Designing a nanobody against a Rhodovulum thioesterase

How can a binder grip a surface that is partly greasy and partly charged? The site on this thioesterase from Rhodovulum sp. 12E13 is mostly helical, with small alanines and a bulky tryptophan close to a glutamate and an arginine. Nonpolar surface generally needs a close fit, while charged groups need partners to make up for the water they lose on binding. All structures and binding effects described here come from computation, not measurement.

Target sequence: MQPPGGGGKTMPSHSSSAALAGLPVTFDRAIPPDWTDYNGHMNELHYMEAAARANDRFMEMIGADAAYVAAGRSYFTAENHVCYLREMHGGERLQVTTQVLVGEGKKMLLFHRVLNAAGETCATVESMQLHVDLATRKTCPPDDAVAERLGAWAAAHSALPRPEQAGRGIGAPR

Starting nanobody: DVQLQASGGGSVQAGGSLRLSCVASQNVDSFFTVGWYRQVPGSQRERVALILFDYTVYAGSVEGRFTISRDNAKNSIYLQMNNLKPEDSAVYYCRAFDDTPYWGQGTQVTVSS

Predicted starting complex, target first:
């Protein structure tokens, strides 16, 4: 996991990723040929695959790992909202960063940015996750240790700028 | 056995400064979070400041006046408290968290008007 930037958080900037440079990198790879179409452009499906991998990595970071799931609790994705902003091509380096927008009770709202090597946002994925008991399939709060880790990330990210794409529905104004 | 020993409390006039120290029995980077909490009688402990990796988080009432820091070589965390106000009077506790919380013994801070 990439450590957050040294010296604490700077004030948000209007168009720069500098305010966001300390966000955890939750997925990082070169785009393989089988993620691209005949033109070499990254297929839209694989932006969602990258986001799904980022969700899994973040679950590990808060202690909701394989052992936690084996003990009968997990997070299920209830809703995703995706914006496609820039093309990406095979062979390019892709990174996903994750910002916690909500981390309380049963809810975990993650905002992923898919970045190119220049640090430009190529896609965003807002992912609503709900904590569930796997045996009953009912939503419930997470275990205390997971809740505390998630809450700490949410608190650390609370001063970051609200992502432009967050909270929007398909077809909603602006 | 994680042990945390807090020190640096005392009495000070409003507008003054104090620096709290907390020495851990192990490297402070080994914890998920380290931080400072405070408690006035009859209330729950409230978070004052927290370090998560390179992030620092402050309660709104102390932001701009308090600074949390750590020194991994000395297994220590610090709270520099400037421009102290009477409402900052409390018992201050250092805390480390991994999968369970570990608490230091409290150190009293008293700010007179």

Residues are numbered sequentially along each chain, not by an antibody scheme. Every substitution is made in the nanobody, on the best design so far, called the current lead, and is judged against it.

Trial 1. In the binder's CDR3, R95 forms a salt bridge with target E148. What does R95H do?

Result: The predicted effect is strongly negative, and the variant cannot be placed on the target with confidence. Histidine is shorter than arginine and usually uncharged, so it probably cannot keep a salt bridge on which this starting design seems to rely. R95 stays.

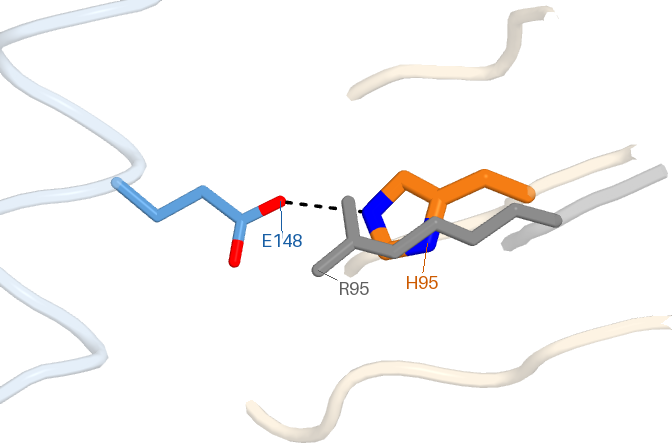
R95H beside target E148, with the old side chain gray, the new one orange and target residues blue, as in all the close-ups. The close-ups each come from a single predicted structure, whose polar contacts are dashed; only those that persist from model to model count as bonds in the text.

Trial 2. Binder Y55, in CDR2, lies against target W153, A156 and H157, and hydrogen bonds to H157 and the backbone of G22. How does Y55D fare?

Result: The variant is a far poorer predicted binder, with no reliable docking arrangement. Aspartate can accept hydrogen bonds, but it likely lacks the reach and broad face needed to cover this patch. The current lead is unchanged.

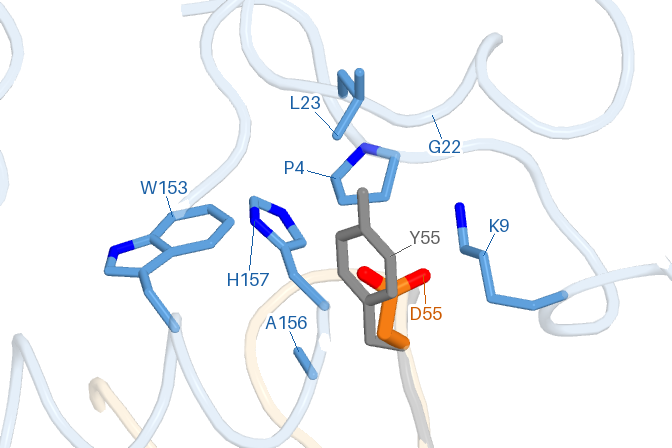
Y55D laid onto the earlier design's pose, with target residues including G22, W153, A156 and H157.

Trial 3. Binder L50, in CDR2, only grazes target A152. What follows from L50F?

Result: The substitution is favored by the calculation and enters the current lead. F50 rests on both A152 and A155, and binder F53 picks up contacts with target Q2 and P3. Alanines leave room above a helix, and the ring plausibly fills space that leucine left open.

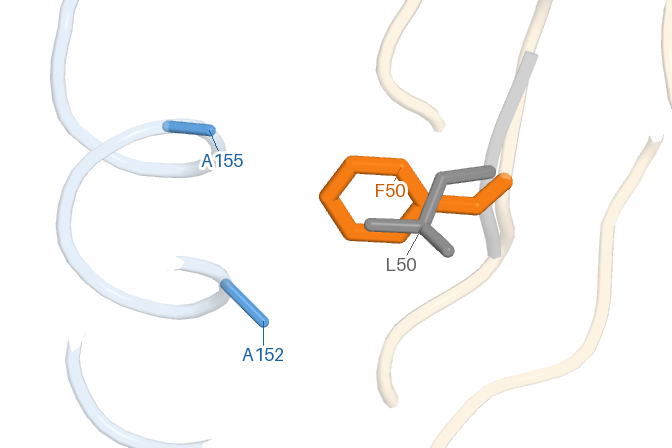
L50F with target A152 and A155.

Trial 4. Binder R95 still pairs with target E148. What is the effect of R95N?

Result: It is predicted to be very harmful, and no dependable model of the complex emerges. Asparagine is polar but short and neutral, which suggests that the design still needs arginine's reach or charge at this stage. The substitution is dropped.

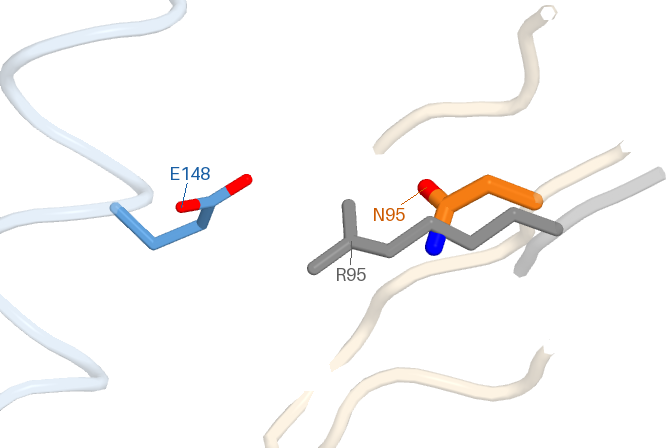
R95N with target E148.

Trial 5. Binder L52, in CDR2, sits against target A152 and W153. How does L52F compare?

Result: The calculation strongly disfavors it and leaves the binding arrangement uncertain. Leucine already meets two target residues, so a larger, stiffer ring may crowd a space that is adequately filled. L52 is kept.

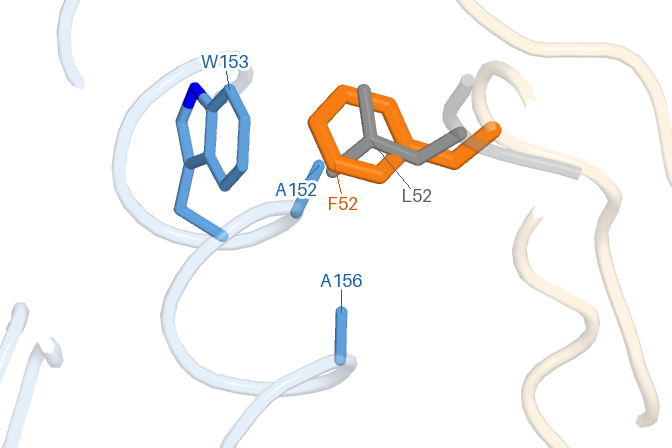
L52F with target A152, W153 and A156.

Trial 6. Binder F53, in CDR2, touches target Q2, P3 and W153. What happens with F53M?

Result: The predicted effect is positive, and M53 joins the current lead. Methionine keeps only the W153 contact. Nearby, binder F32 gains contact with W153 while binder Y55 loses it. A flexible side chain may let these neighbors settle more comfortably around the tryptophan, and the contacts with the target's N-terminus appear dispensable.

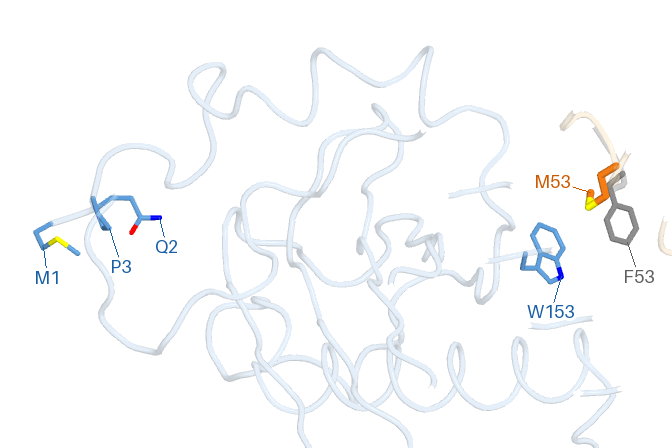
F53M with target M1, Q2, P3 and W153.

Trial 7. Binder Y55 now lies against target G22, A156 and H157, with hydrogen bonds to H157 and the G22 backbone. What does Y55W do?

Result: This variant is a better predicted binder and becomes the current lead. W55 retains the G22 hydrogen bond and all three packing partners, adds L23 and L160, and gives up the hydrogen bond to H157. The larger ring system probably gains more by covering two leucines than that bond was worth. Together with Y55D, this points to a need for a broad aromatic surface.

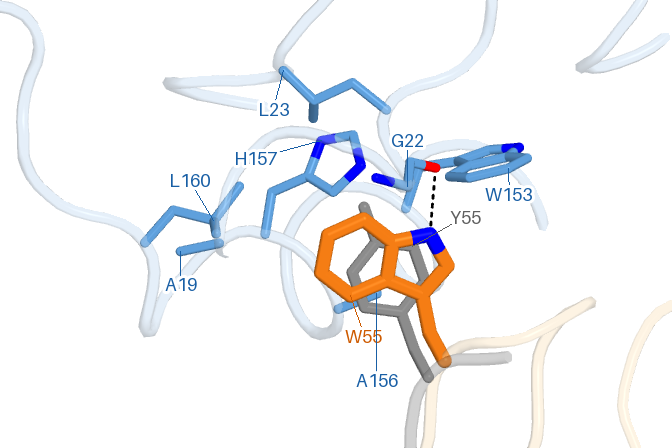
Y55W with target residues including G22, L23, A156, H157 and L160.

Trial 8. Binder F97, in CDR3, leans on target A145 and E148. How does F97H fare?

Result: The substitution is predicted to be very harmful. H97 still touches E148 but no longer A145. The smaller, more polar ring seems a poor cover for this stretch of helix, even with an acidic residue beside it. F97 remains.

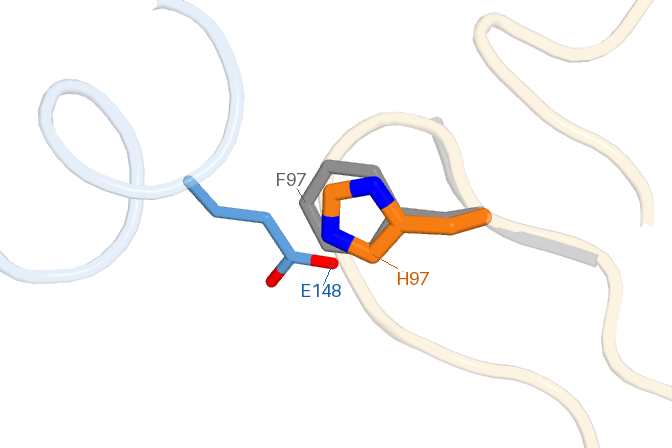
F97H with target E148, the old binder laid onto the new pose.

Trial 9. Binder F32, in CDR1, contacts target R149, A152 and W153. What is the effect of F32L?

Result: The predicted effect is sharply negative, with no trustworthy placement of the binder. Leucine is still hydrophobic, so the likely loss is the size and flat face of the ring, which suit both arginine and tryptophan as neighbors. The current lead stands.

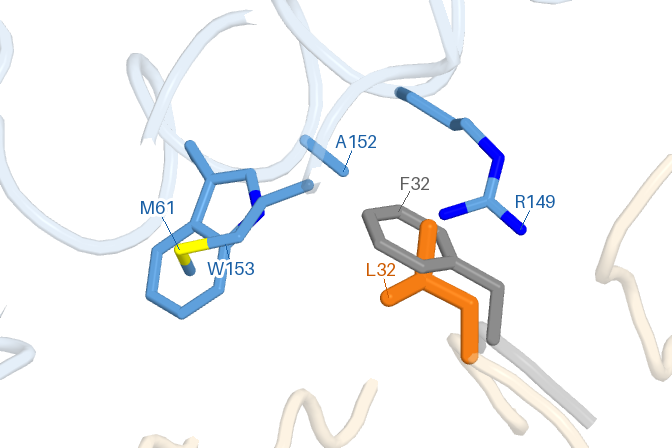
F32L with target M61, R149, A152 and W153.

Trial 10. Binder F32 has the same three partners, target R149, A152 and W153. What follows from F32Y?

Result: The calculation favors it, and Y32 is carried forward. The binder shifts on the target. Y32 stays against R149 and forms hydrogen bonds with W153 and the backbone of M61. Tyrosine keeps the ring while adding a hydroxyl that can both donate and accept, which probably helps anchor CDR1.

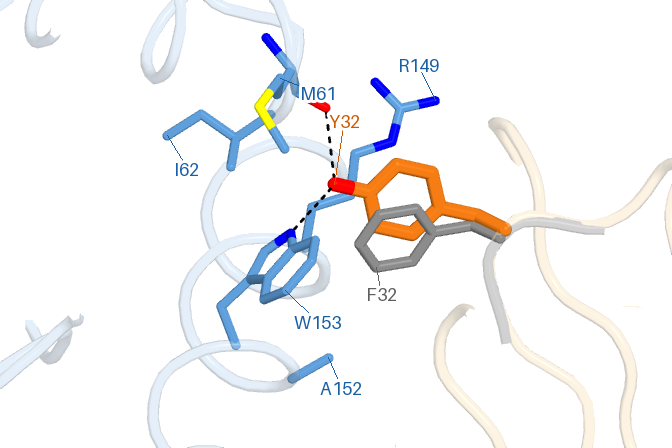
F32Y with target M61, I62, R149, A152 and W153.

Trial 11. Binder V57, in CDR2, rests on target A155 and A156. How does V57F compare?

Result: It makes a much poorer predicted binder. The binding arrangement moves, and F57 touches G22 and A156. Binder F50 gains A156, and binder W55 gains target P24 and W153, but W55 loses its G22 hydrogen bond and its contacts with A156 and H157. The bulky ring appears to displace the tryptophan from its seat, and the new contacts do not compensate. V57 stays.

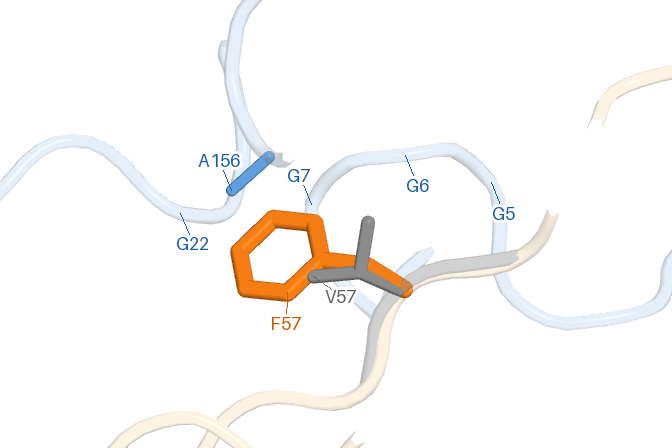
V57F with target residues including G22 and A156, the old binder laid onto the new pose.

Trial 12. Binder F50 covers target A152 and A155. What happens with F50I?

Result: The predicted effect is negative, so F50 is retained. I50 makes only glancing contact with A152, much as the original leucine did. Both aliphatic side chains seem too short to span the two alanines.

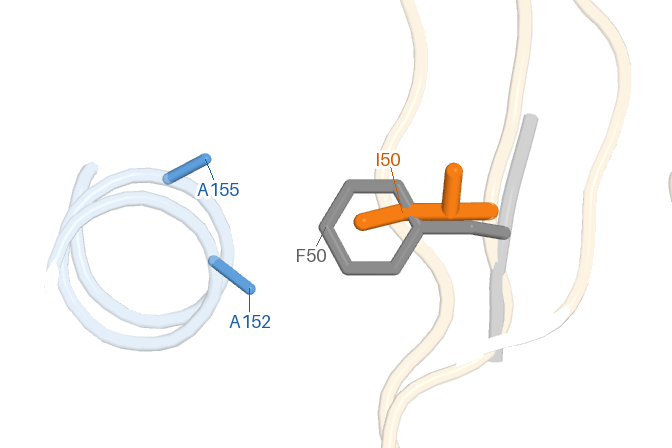
F50I with target A152 and A155.

Trial 13. Binder M53 touches only target W153. What does M53E do?

Result: It is predicted to be helpful, and E53 enters the current lead. Glutamate also lies against W153 and forms no new salt bridge or hydrogen bond, so the contacts do not explain the gain. Possibly the position is partly exposed, letting a flexible chain touch the ring while its charged tip stays in water.

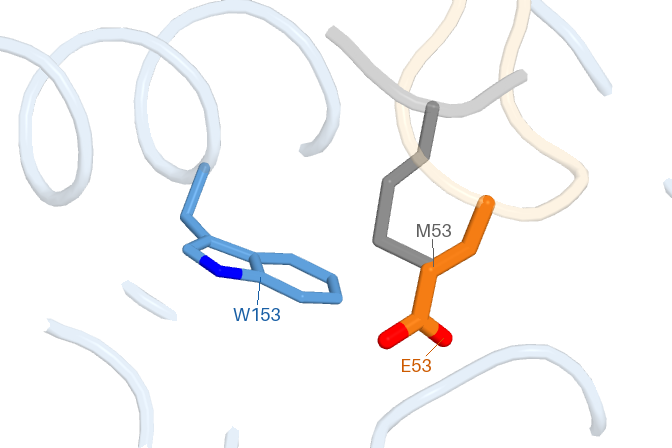
M53E with target W153.

Trial 14. Binder Y58, in CDR2, has no consistent contact with the target. What is the effect of Y58I?

Result: The substitution is predicted to be harmless but brings no clear gain. I58 has no consistent contact either, as expected if the position lies outside the working interface. The current lead keeps Y58.

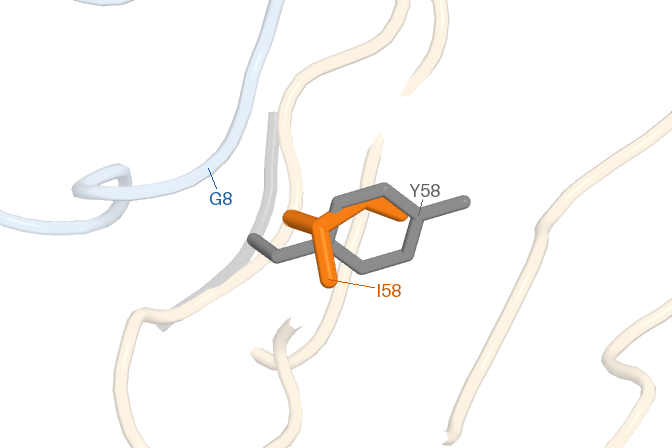
Y58I with target G8.

Trial 15. Binder Y32 lies against target R149 and W153, and hydrogen bonds to W153 and the M61 backbone. How does Y32D fare?

Result: It is strongly disfavored by the calculation. D32 forms a salt bridge with R149 but loses tyrosine's hydrogen bonds and packing, and the binder shifts. Binder W55 gains target M11 and binder F97 gains R149, while binder D98 loses a backbone hydrogen bond to R149. As with leucine, removing the ring is the likely cost, and a charge pair does not repay it. Y32 is kept.

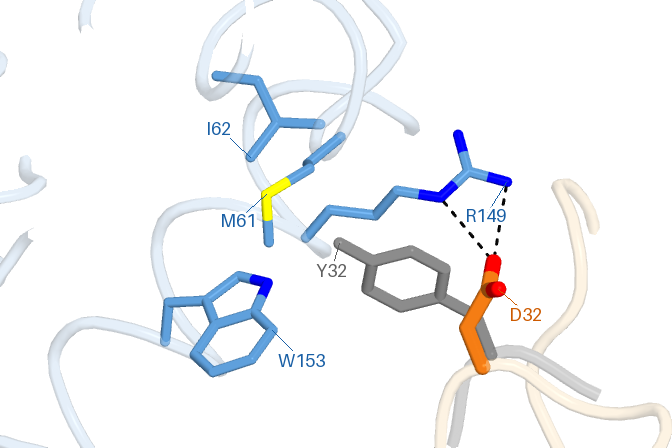
Y32D with target M61, I62, R149 and W153.

Trial 16. Binder R95 continues to form its salt bridge with target E148. What does R95H do in the current lead?

Result: The predicted effect is about neutral, and R95 is retained. H95 makes no lasting contact with the target, yet the same substitution was very harmful in the starting design. The improvements in CDR1 and CDR2 may now hold the binder well enough without this salt bridge, though no one of them can be singled out. A substitution's effect can depend on the rest of the interface.

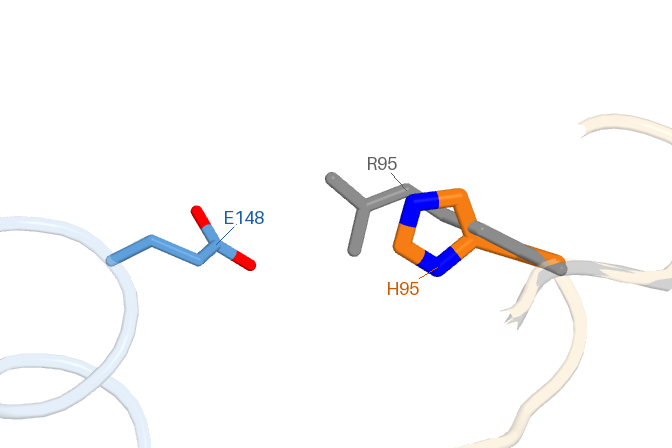
R95H in the current lead, with target E148.

The best design overall is the one from trial 13, which differs from the start by F32Y, L50F, F53E and Y55W. It is a far better predicted binder than the starting nanobody, and its interface is modelled with confidence.

Final nanobody: DVQLQASGGGSVQAGGSLRLSCVASQNVDSFYTVGWYRQVPGSQRERVAFILEDWTVYAGSVEGRFTISRDNAKNSIYLQMNNLKPEDSAVYYCRAFDDTPYWGQGTQVTVSS

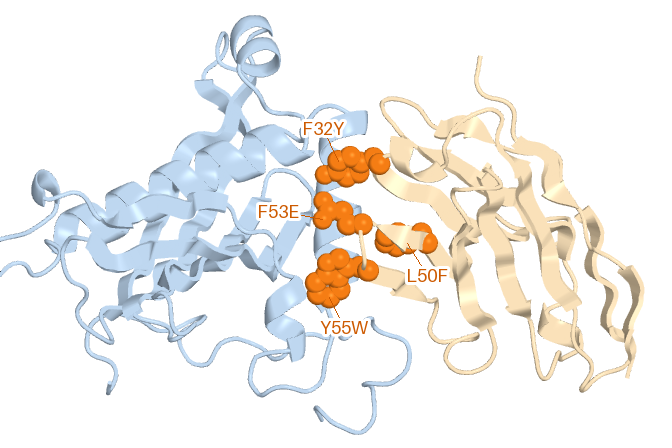
The whole final complex, with the target pale blue, the binder pale orange and the side chains that differ from the start as orange spheres.

What does this target want from a binder? The predictions favor aromatic side chains where there is room for them. These are tyrosine at binder position 32 to meet target R149, W153 and the M61 backbone, phenylalanine at 50 across target A152 and A155, tryptophan at 55 between the target's G22, L23 and its A156, H157 and L160, and phenylalanine at 97 over target A145 and E148. They favor the smaller leucine at binder 52 and valine at 57, and a flexible side chain at 53, where glutamate does best of those tried.

Among the polar contacts, binder D99 forms a salt bridge with target R149 and binder D98 a backbone hydrogen bond to it, although neither position is varied. Binder R95 pairs with target E148, which seems to matter most while the rest of the interface is less developed. The calculations argue against phenylalanine at binder 52 or 57, against smaller replacements for the rings at 32, 50, 55 and 97, and against giving up a well-seated aromatic side chain for a salt bridge.